# Antibody mutations against a Paenibacillus helix-turn-helix protein

An aspartate on a loop of this Paenibacillus helix-turn-helix protein offered an antibody Fv both a charged side chain and an accessible backbone. The helices around it presented a mixture of nonpolar, polar and charged groups.

Target sequence: MSNKSNEKITTIGLDIRESRLKLKYSQAQLALKLDVDKTTISAWERDIRFPNEDYLLRLSTVLGLSLRHLLMVSKNKKMAGLTT

Starting Fv: VH: QVQLQESGPGLVKPSQTLSLTCSFSGFSANDEYARLGWIRQPSGKGLEWLAYISYKDSAIYNPSLKSRLTISKDTSKNQVSLKITSVTAADTAVYFCARTKLRIPRYWGQGTLVTVSS VL: DIQMTQSTSSLSASVGDRVTITCRASQRIKRFLAWYQQKPGKAVKLLIYYASNLHSGVPSRFSGSGSGTDYTLTISSLQQEDFATYFCQQHESPHLTFGQGTKLEIK

Structure prediction before any mutation:
Amino acid sequence: MSNKSNEKITTIGLDIRESRLKLKYSQAQLALKLDVDKTTISAWERDIRFPNEDYLLRLSTVLGLSLRHLLMVSKNKKMAGLTT
Amino acid sequence: QVQLQESGPGLVKPSQTLSLTCSFSGFSANDEYARLGWIRQPSGKGLEWLAYISYKDSAIYNPSLKSRLTISKDTSKNQVSLKITSVTAADTAVYFCARTKLRIPRYWGQGTLVTVSS
Amino acid sequence: DIQMTQSTSSLSASVGDRVTITCRASQRIKRFLAWYQQKPGKAVKLLIYYASNLHSGVPSRFSGSGSGTDYTLTISSLQQEDFATYFCQQHESPHLTFGQGTKLEIK
């Protein structure tokens, strides 16, 4: 009886990191493209802080990530007022 | 409320250094997502971006002017400043201070006219 | 650097008209384009960013569209206060560049 217990948990931070590495960008290079500091990229990738909706849009374009997926994950955090 | 107010010398002689100051209020000087900077408009011409500075004093300059520009920030006084060395008549313009996020100048001052004339 | 071109330097129109202002980028900018309104003696105002997103407090008669290299600003029913100069600006590159402006004048 296999189930989904081995399914990878996807977070905004994991999506950013994996996509950045596939594109062979350093954190500093991605930071320049997003007009943020490198430490901001590190914090996003570790899920310590979260990009707001404007940054989700630029991340989707720069990294080729689904905006719908990113907005859905961001929406799950809105209960605590984290994205406004 | 976000407010930006430019202050400048009005008149500067050729070959001198132009110094501009922008006083700001209504936002944190330590916002890691925001930049403060300068845009100018020569009379009858378009807008030309000059420089931006981050909360950590990291600066980006217009490459065509970079050798003559210095941007700095004094968070204790809520001020951002620009210096342009070796000015000529081509530096005559209205100078705007702006608060920028995601490379979009979202809030602008009203501008200050600087004339370079002998 | 990315050059922004507004081919029309001035445009005459009447109150109530539908007006369209165009802007072209020298390369694809992935919809990272903003529009500004400038009136003499007043602070420049942001109208639109990301080609079509209306900035807070901007009247709904303003709209933006476009992709690739070609972008437009539309005013659906021109009001007296809309006579101004309009600039486009790309926000894709770290080096910000502006169009030369289109002056909207009363007919």
């Amino acid at each position: 009886m296999s189930n989904k217990s081995n399914e990878k948990i996807t977070t905004i931070g994991l999506d950013i990191r994996e996509s950045r590495l596939k594109l062979k960008y350093s954190q500093a290079q991605l930071a320049l493209k997003l007009d943020v500091d490198k430490t901001t990229i590190s914090a996003w990738e570790r899920d310590i802080r979260f990009p707001n909706e404007d940054y989700l849009l630029r991340l989707s374009t720069v990294l080729g990530l689904s905006l719908r997926h990113l907005l859905m994950v961001s929406k799950n955090k809105k209960m605590a007022g984290l994205t406004t | 409320q976000v407010q930006l107010q430019e202050s400048g010398p009005g008149l500067v002689k050729p070959s001198q250094t132009l110094s501009l100051t922008c006083s700001f209020s209504g936002f944190s000087a330590n916002d890691e997502y925001a930049r403060l900077g300068w845009i100018r408009q020569p009379s009858g011409k378009g807008l030309e971006w000059l420089a931006y500075i981050s909360y950590k004093d990291s600066a980006i300059y217009n490459p065509s002017l970079k050798s003559r520009l210095t941007i700095s920030k004094d968070t204790s006084k809520n001020q951002v400043s620009l210096k342009i060395t070796s000015v000529t008549a081509a530096d005559t313009a209205v100078y705007f201070c702006a608060r920028t996020k995601l490379r979009i100048p979202r809030y602008w001052g009203q501008g200050t006219l600087v004339t370079v004339s002998s | 650097d990315i050059q922004m071109t507004q081919s029309t330097s001035s445009l005459s129109a009447s109150v109530g008209d539908r007006v369209t202002i165009t802007c072209r980028a020298s390369q694809r900018i992935k919809r990272f384009l903003a529009w500004y309104q400038q009136k003499p003696g007043k602070a420049v105002k942001l109208l639109i960013y990301y080609a079509s997103n209306l900035h807070s407090g901007v009247p709904s008669r303003f709209s933006g569209s476009g992709s690739g290299t070609d972008y437009t600003l539309t005013i659906s029913s021109l009001q007296q206060e809309d006579f101004a100069t309009y600039f486009c600006q790309q926000h894709e590159s770290p080096h910000l560049t502006f169009g030369q402006g289109t002056k909207l004048e009363i007919k």

All structures were computed, and every statement about binding came from a prediction of the interface, not from a measurement. Residues are numbered sequentially along each chain, with the antibody's marked VH or VL.

In the starting model that aspartate, target D35, formed a salt bridge with VH R35, while VL lay along target L57, R58 and T61. Each mutant was made from, and compared with, the incumbent, meaning the best design up to that point.

## VH Y33F

In CDR-H1, VH Y33 rested against target V36, T40, W44 and Y55. Removing its hydroxyl gave a predicted gain in binding, and the mutant became the incumbent. Phenylalanine kept these contacts except W44, and VL Y50 now packed against target T61, although VH Y55 no longer packed against target D37. The largely nonpolar patch probably suited a ring with no polar group to bury.

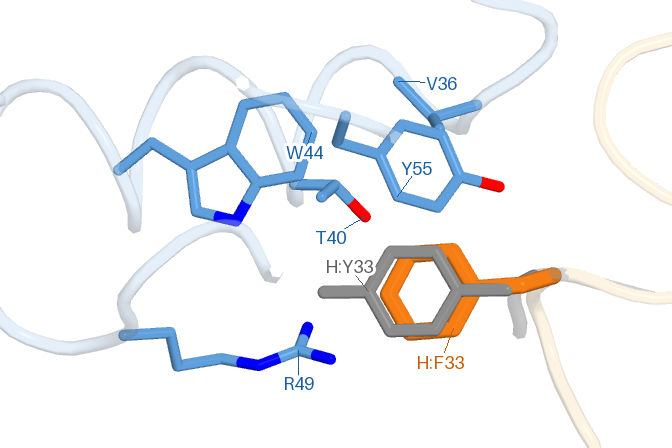
VH Y33F, with the old side chain in gray, the new in orange, and target V36, T40, W44, R49 and Y55 in blue. Here and below, any dashes link polar atoms that lie close in one sampled model; the text counts only contacts that most of the models share.

## VH Y55Q

VH Y55, in CDR-H2, formed a hydrogen bond with target D37. The glutamine mutant was expected to be a weaker binder and was set aside. Although capable of hydrogen bonding, glutamine made no lasting contact with the target, perhaps because it was too short and flexible.

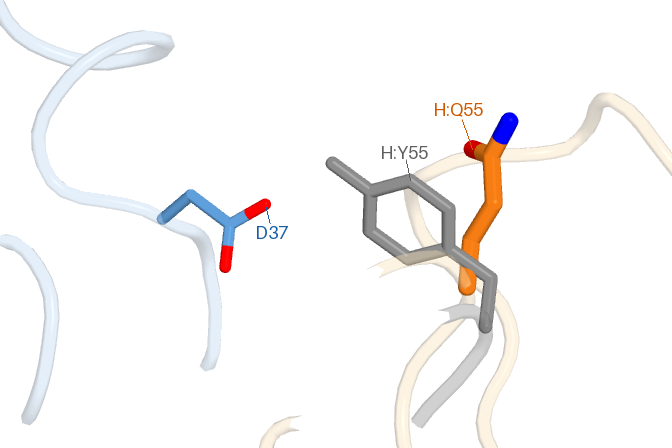
VH Y55Q beside target D37.

## VL Y50R

VL Y50 of CDR-L2 lay against target L57 and T61 and hydrogen-bonded to the latter. Arginine brought a large predicted loss, leaving the incumbent in place. The complex could not be modelled with confidence, so the cause was uncertain, but a flexible cation may have been a poor substitute for a ring on this helix.

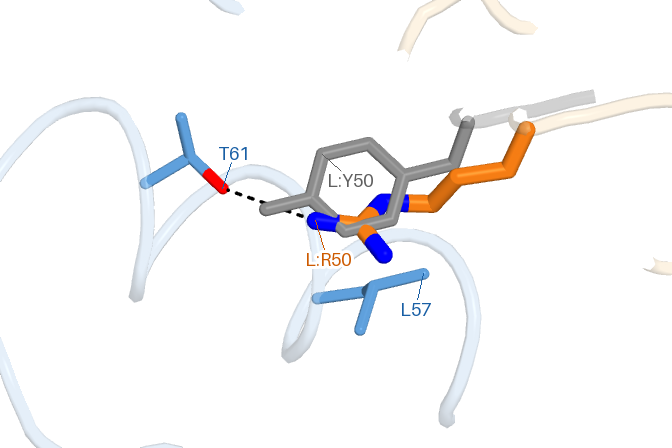
VL Y50R with target L57 and T61.

## VH R103E

In CDR-H3, VH R103 hydrogen-bonded to the backbone of target L32 and leaned on D35, close to the like charge of target R58. With its charge reversed, the mutant was expected to be a far weaker binder and was dropped. No reliable binding geometry emerged. Repulsion from target D35 plausibly outweighed any attraction to R58.

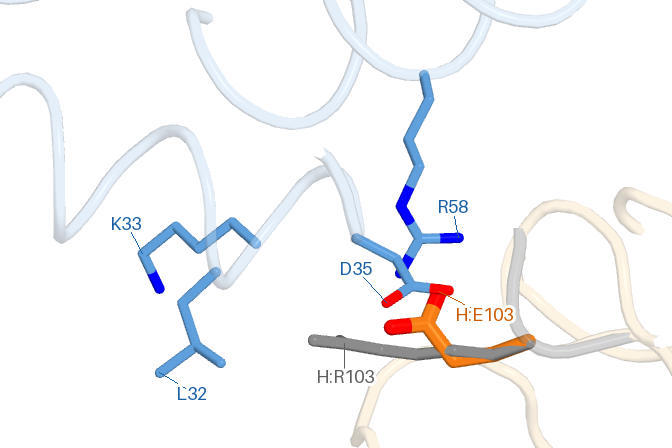
VH R103E laid onto the earlier design's pose, with target L32, K33, D35 and R58.

## VH K56R

VH K56 of CDR-H2 formed a salt bridge with target D37. Arginine preserved the charge, yet the result was a predicted loss, and lysine stayed. The bridge survived, but VH E32 lost its hydrogen bond to target T40, and VL Y50 its packing against T61. The bulkier group may have shifted the fit.

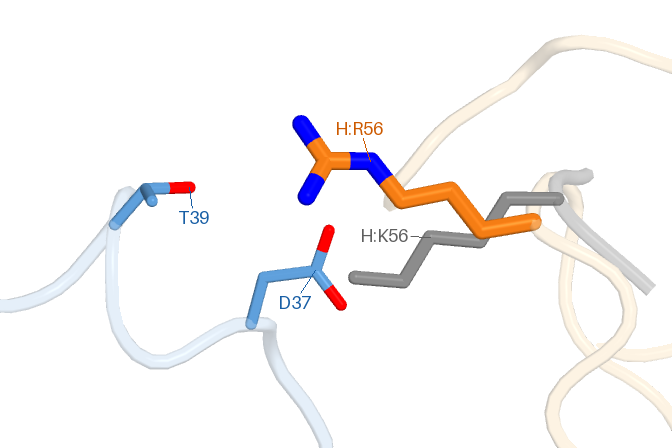
VH K56R near target D37 and T39.

## VL F32W

The CDR-L1 residue VL F32 sat against target R58 and T61. Enlarging it to tryptophan was expected to make a weaker binder, so the incumbent stood. The indole also reached target L57, but hydrogen bonds from VL Y50 to target T61 and from VH E32 to target T40 disappeared. The extra contact apparently did not repay the disturbance.

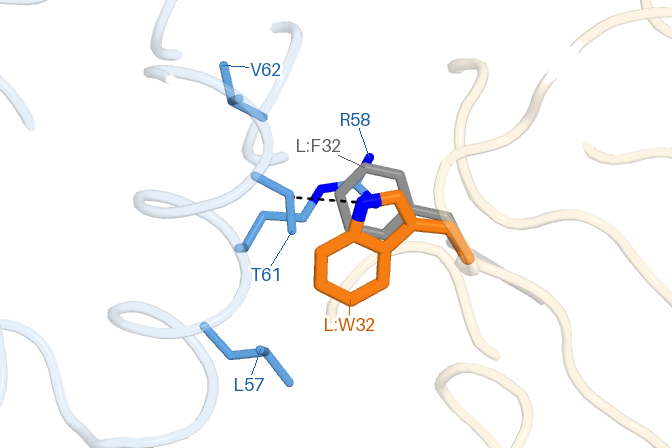
VL F32W against target L57, R58, T61 and V62.

## VH F33D

The incumbent's VH F33 covered target V36, T40 and Y55. A large predicted loss followed its replacement by aspartate, which was not kept. The model gave no trustworthy placement. Considered with tyrosine and phenylalanine, aspartate suggested that this patch favored nonpolar bulk and tolerated a buried charge poorly.

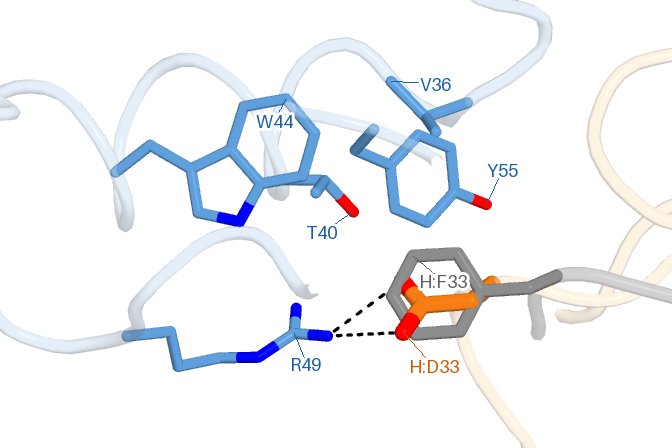
VH F33D among target V36, T40, W44, R49 and Y55.

## VL P94Y

VL P94, in CDR-L3, touched target L32. Tyrosine produced a predicted loss, and proline was retained. Despite its size, the new side chain found no consistent partner on the target. Proline's compact ring may have supplied both the contact and a suitable loop shape.

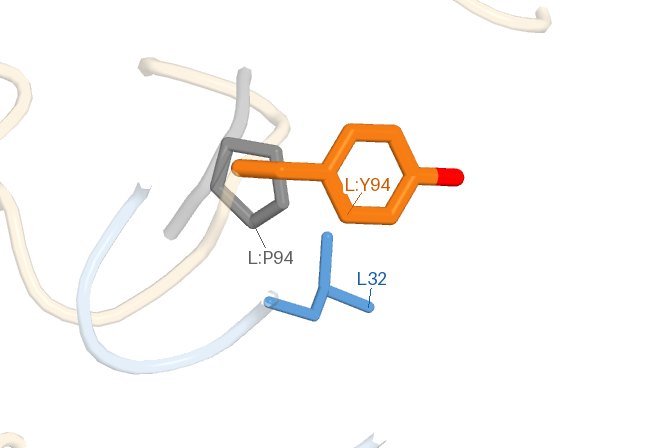
VL P94Y next to target L32.

## VL N53R

VL N53 of CDR-L2 only grazed target L57. The arginine mutant was expected to be a stronger binder and took over as incumbent. Arginine lay along L57 and formed a salt bridge with target E53. VL Y49 gained packing against target D54, while VL Y50 lost its packing against T61. A longer, charged side chain probably helped by reaching surface that asparagine could not.

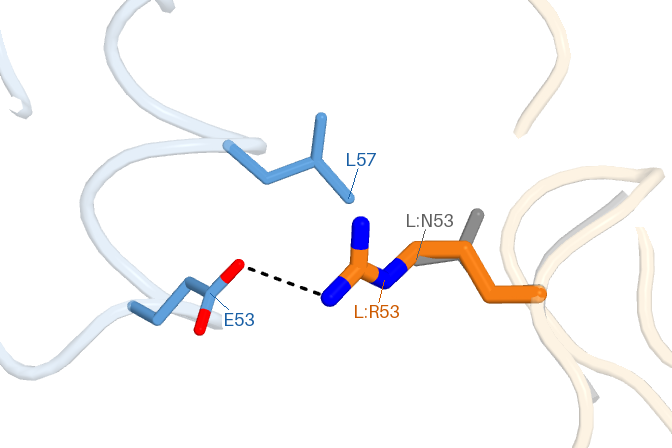
VL N53R with target E53 and L57.

## VH R103Y

VH R103 still bonded to the backbone of target L32 and rested on D35, near R58. Tyrosine yielded a predicted gain and was carried forward. It kept the hydrogen bond, packed against both L32 and D35, and made a backbone hydrogen bond to D35, as did neighboring VH L102. VL packing improved at target T61 and V62, though VH E32 and R35 gave up hydrogen bonds. A closer fit and relief of repulsion from target R58 were likely contributors.

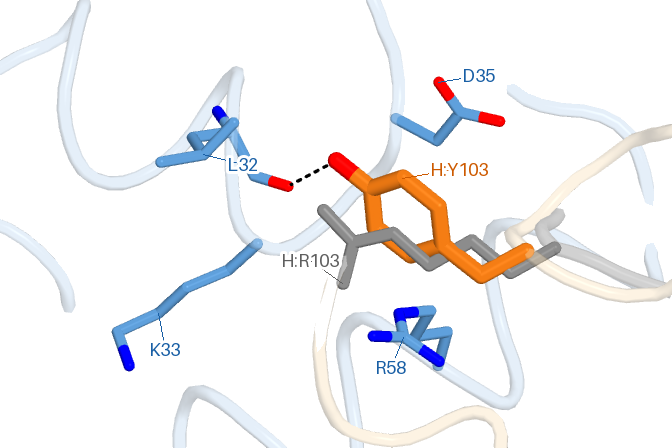
VH R103Y beside target L32, K33, D35 and R58.

## VH R35H

VH R35 of CDR-H1 pressed against target D35 in a salt bridge. With histidine there, the Fv was expected to be a weaker binder, and arginine remained. Histidine still touched D35, but a hydrogen bond replaced the bridge. Losing the full positive charge probably cost more than new contacts elsewhere returned.

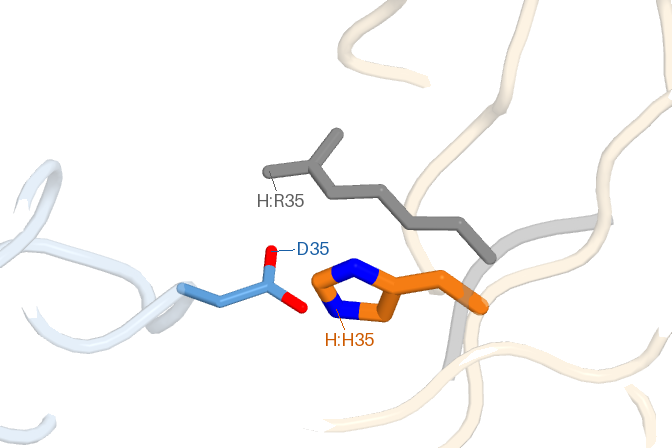
VH R35H facing target D35.

## VL H91N

In CDR-L3, VL H91 used its backbone to hydrogen-bond to target R58. Asparagine left predicted binding about the same and was not adopted. The bond persisted, and its reliance on the main chain likely explained the tolerance.

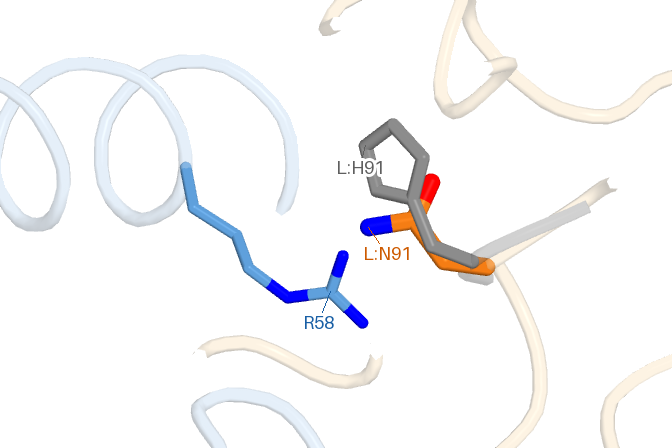
VL H91N with target R58.

## VH Y55R

VH Y55 had retained its hydrogen bond to target D37. Arginine gave a predicted loss, so tyrosine stayed. Despite its complementary charge, arginine merely brushed D37. As with glutamine, the result suggested that a rigid ring positioned a hydrogen-bond donor better than a flexible chain did.

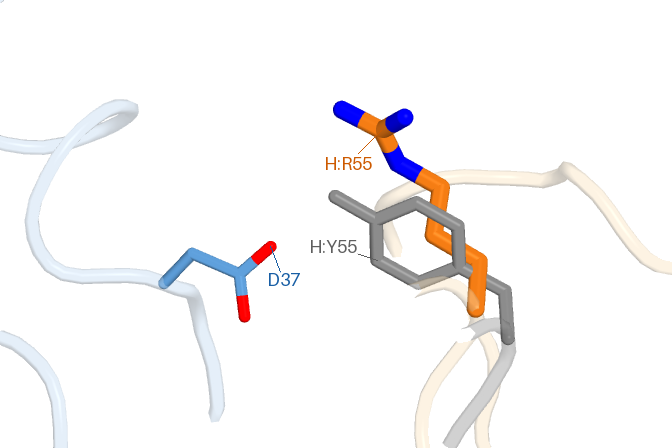
VH Y55R near target D37.

## VL K30L

VL K30, in CDR-L1, made only glancing contact with target T61. The leucine mutant was expected to bind about as well, and the incumbent was unchanged. Leucine likewise scarcely reached T61, suggesting that neither side chain contributed much.

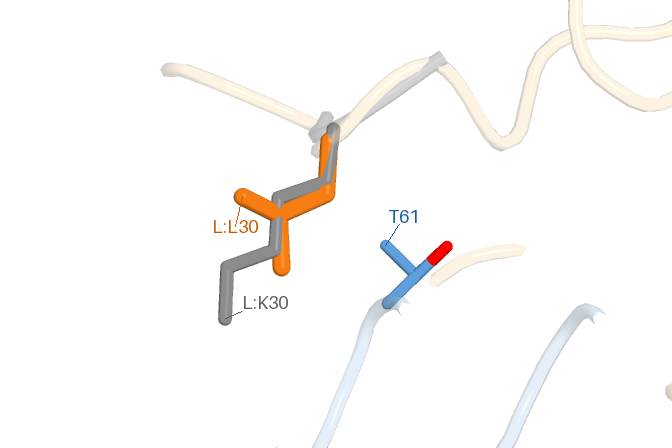
VL K30L beside target T61.

## VH E32F

VH E32 of CDR-H1 formed a salt bridge with target R49 while lying near the like charge of D37. Phenylalanine caused a large predicted loss and was discarded. The ring hardly met R49, VH Y55 lost its bond to target D37, and VL lost packing at T61 and V62. The salt bridge may have steadied the whole interface.

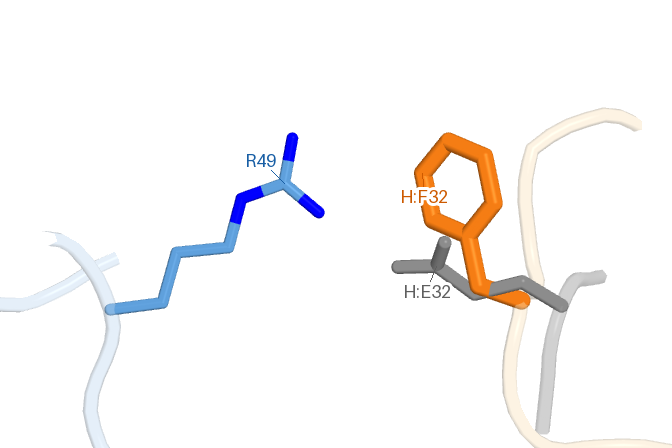
VH E32F with target R49.

## The final design

The best design combined VH Y33F, VH R103Y and VL N53R. It had a confidently modelled interface and was expected to be a far stronger binder than the start.

Final Fv: VH: QVQLQESGPGLVKPSQTLSLTCSFSGFSANDEFARLGWIRQPSGKGLEWLAYISYKDSAIYNPSLKSRLTISKDTSKNQVSLKITSVTAADTAVYFCARTKLYIPRYWGQGTLVTVSS VL: DIQMTQSTSSLSASVGDRVTITCRASQRIKRFLAWYQQKPGKAVKLLIYYASRLHSGVPSRFSGSGSGTDYTLTISSLQQEDFATYFCQQHESPHLTFGQGTKLEIK

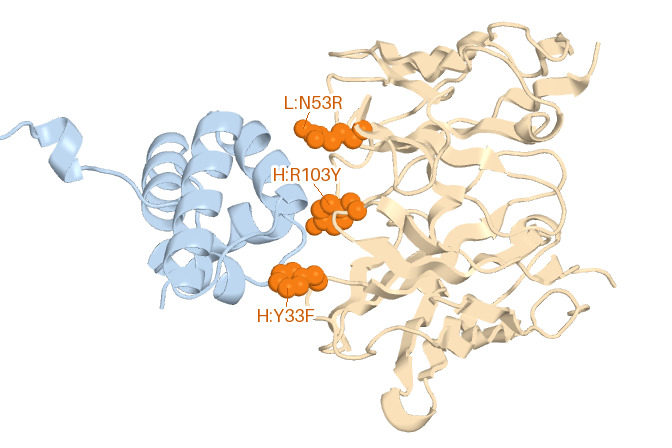
The final complex, with the target in pale blue, the binder in pale orange, and side chains that differ from the start as orange spheres.

## What the predictions favored

At the target's loops, the predictions favored complementary charges: VH R35 for target D35, VH K56 for D37 and VH E32 for R49. Tyrosines completed this region, with VH Y55 bonding to target D37 and VH Y103 fitting against L32 and D35.

On the helices they favored rings: nonpolar VH F33 against target V36, T40 and Y55, compact VL P94 against L32, and VL F32 and Y50 along the stretch from L57 to V62. A long side chain suited VL position 53, where arginine still packed against target L57 in the final model, although its bridge to E53 was no longer evident. VL K30 and H91 each tolerated the one substitution tried.

The changes to avoid, by these predictions, were acids at VH 33 or 103, removal of the salt bridges at VH 32 or 35, flexible replacements for the tyrosines at VH 55 and VL 50, and extra bulk at VH 56, VL 32 or VL 94.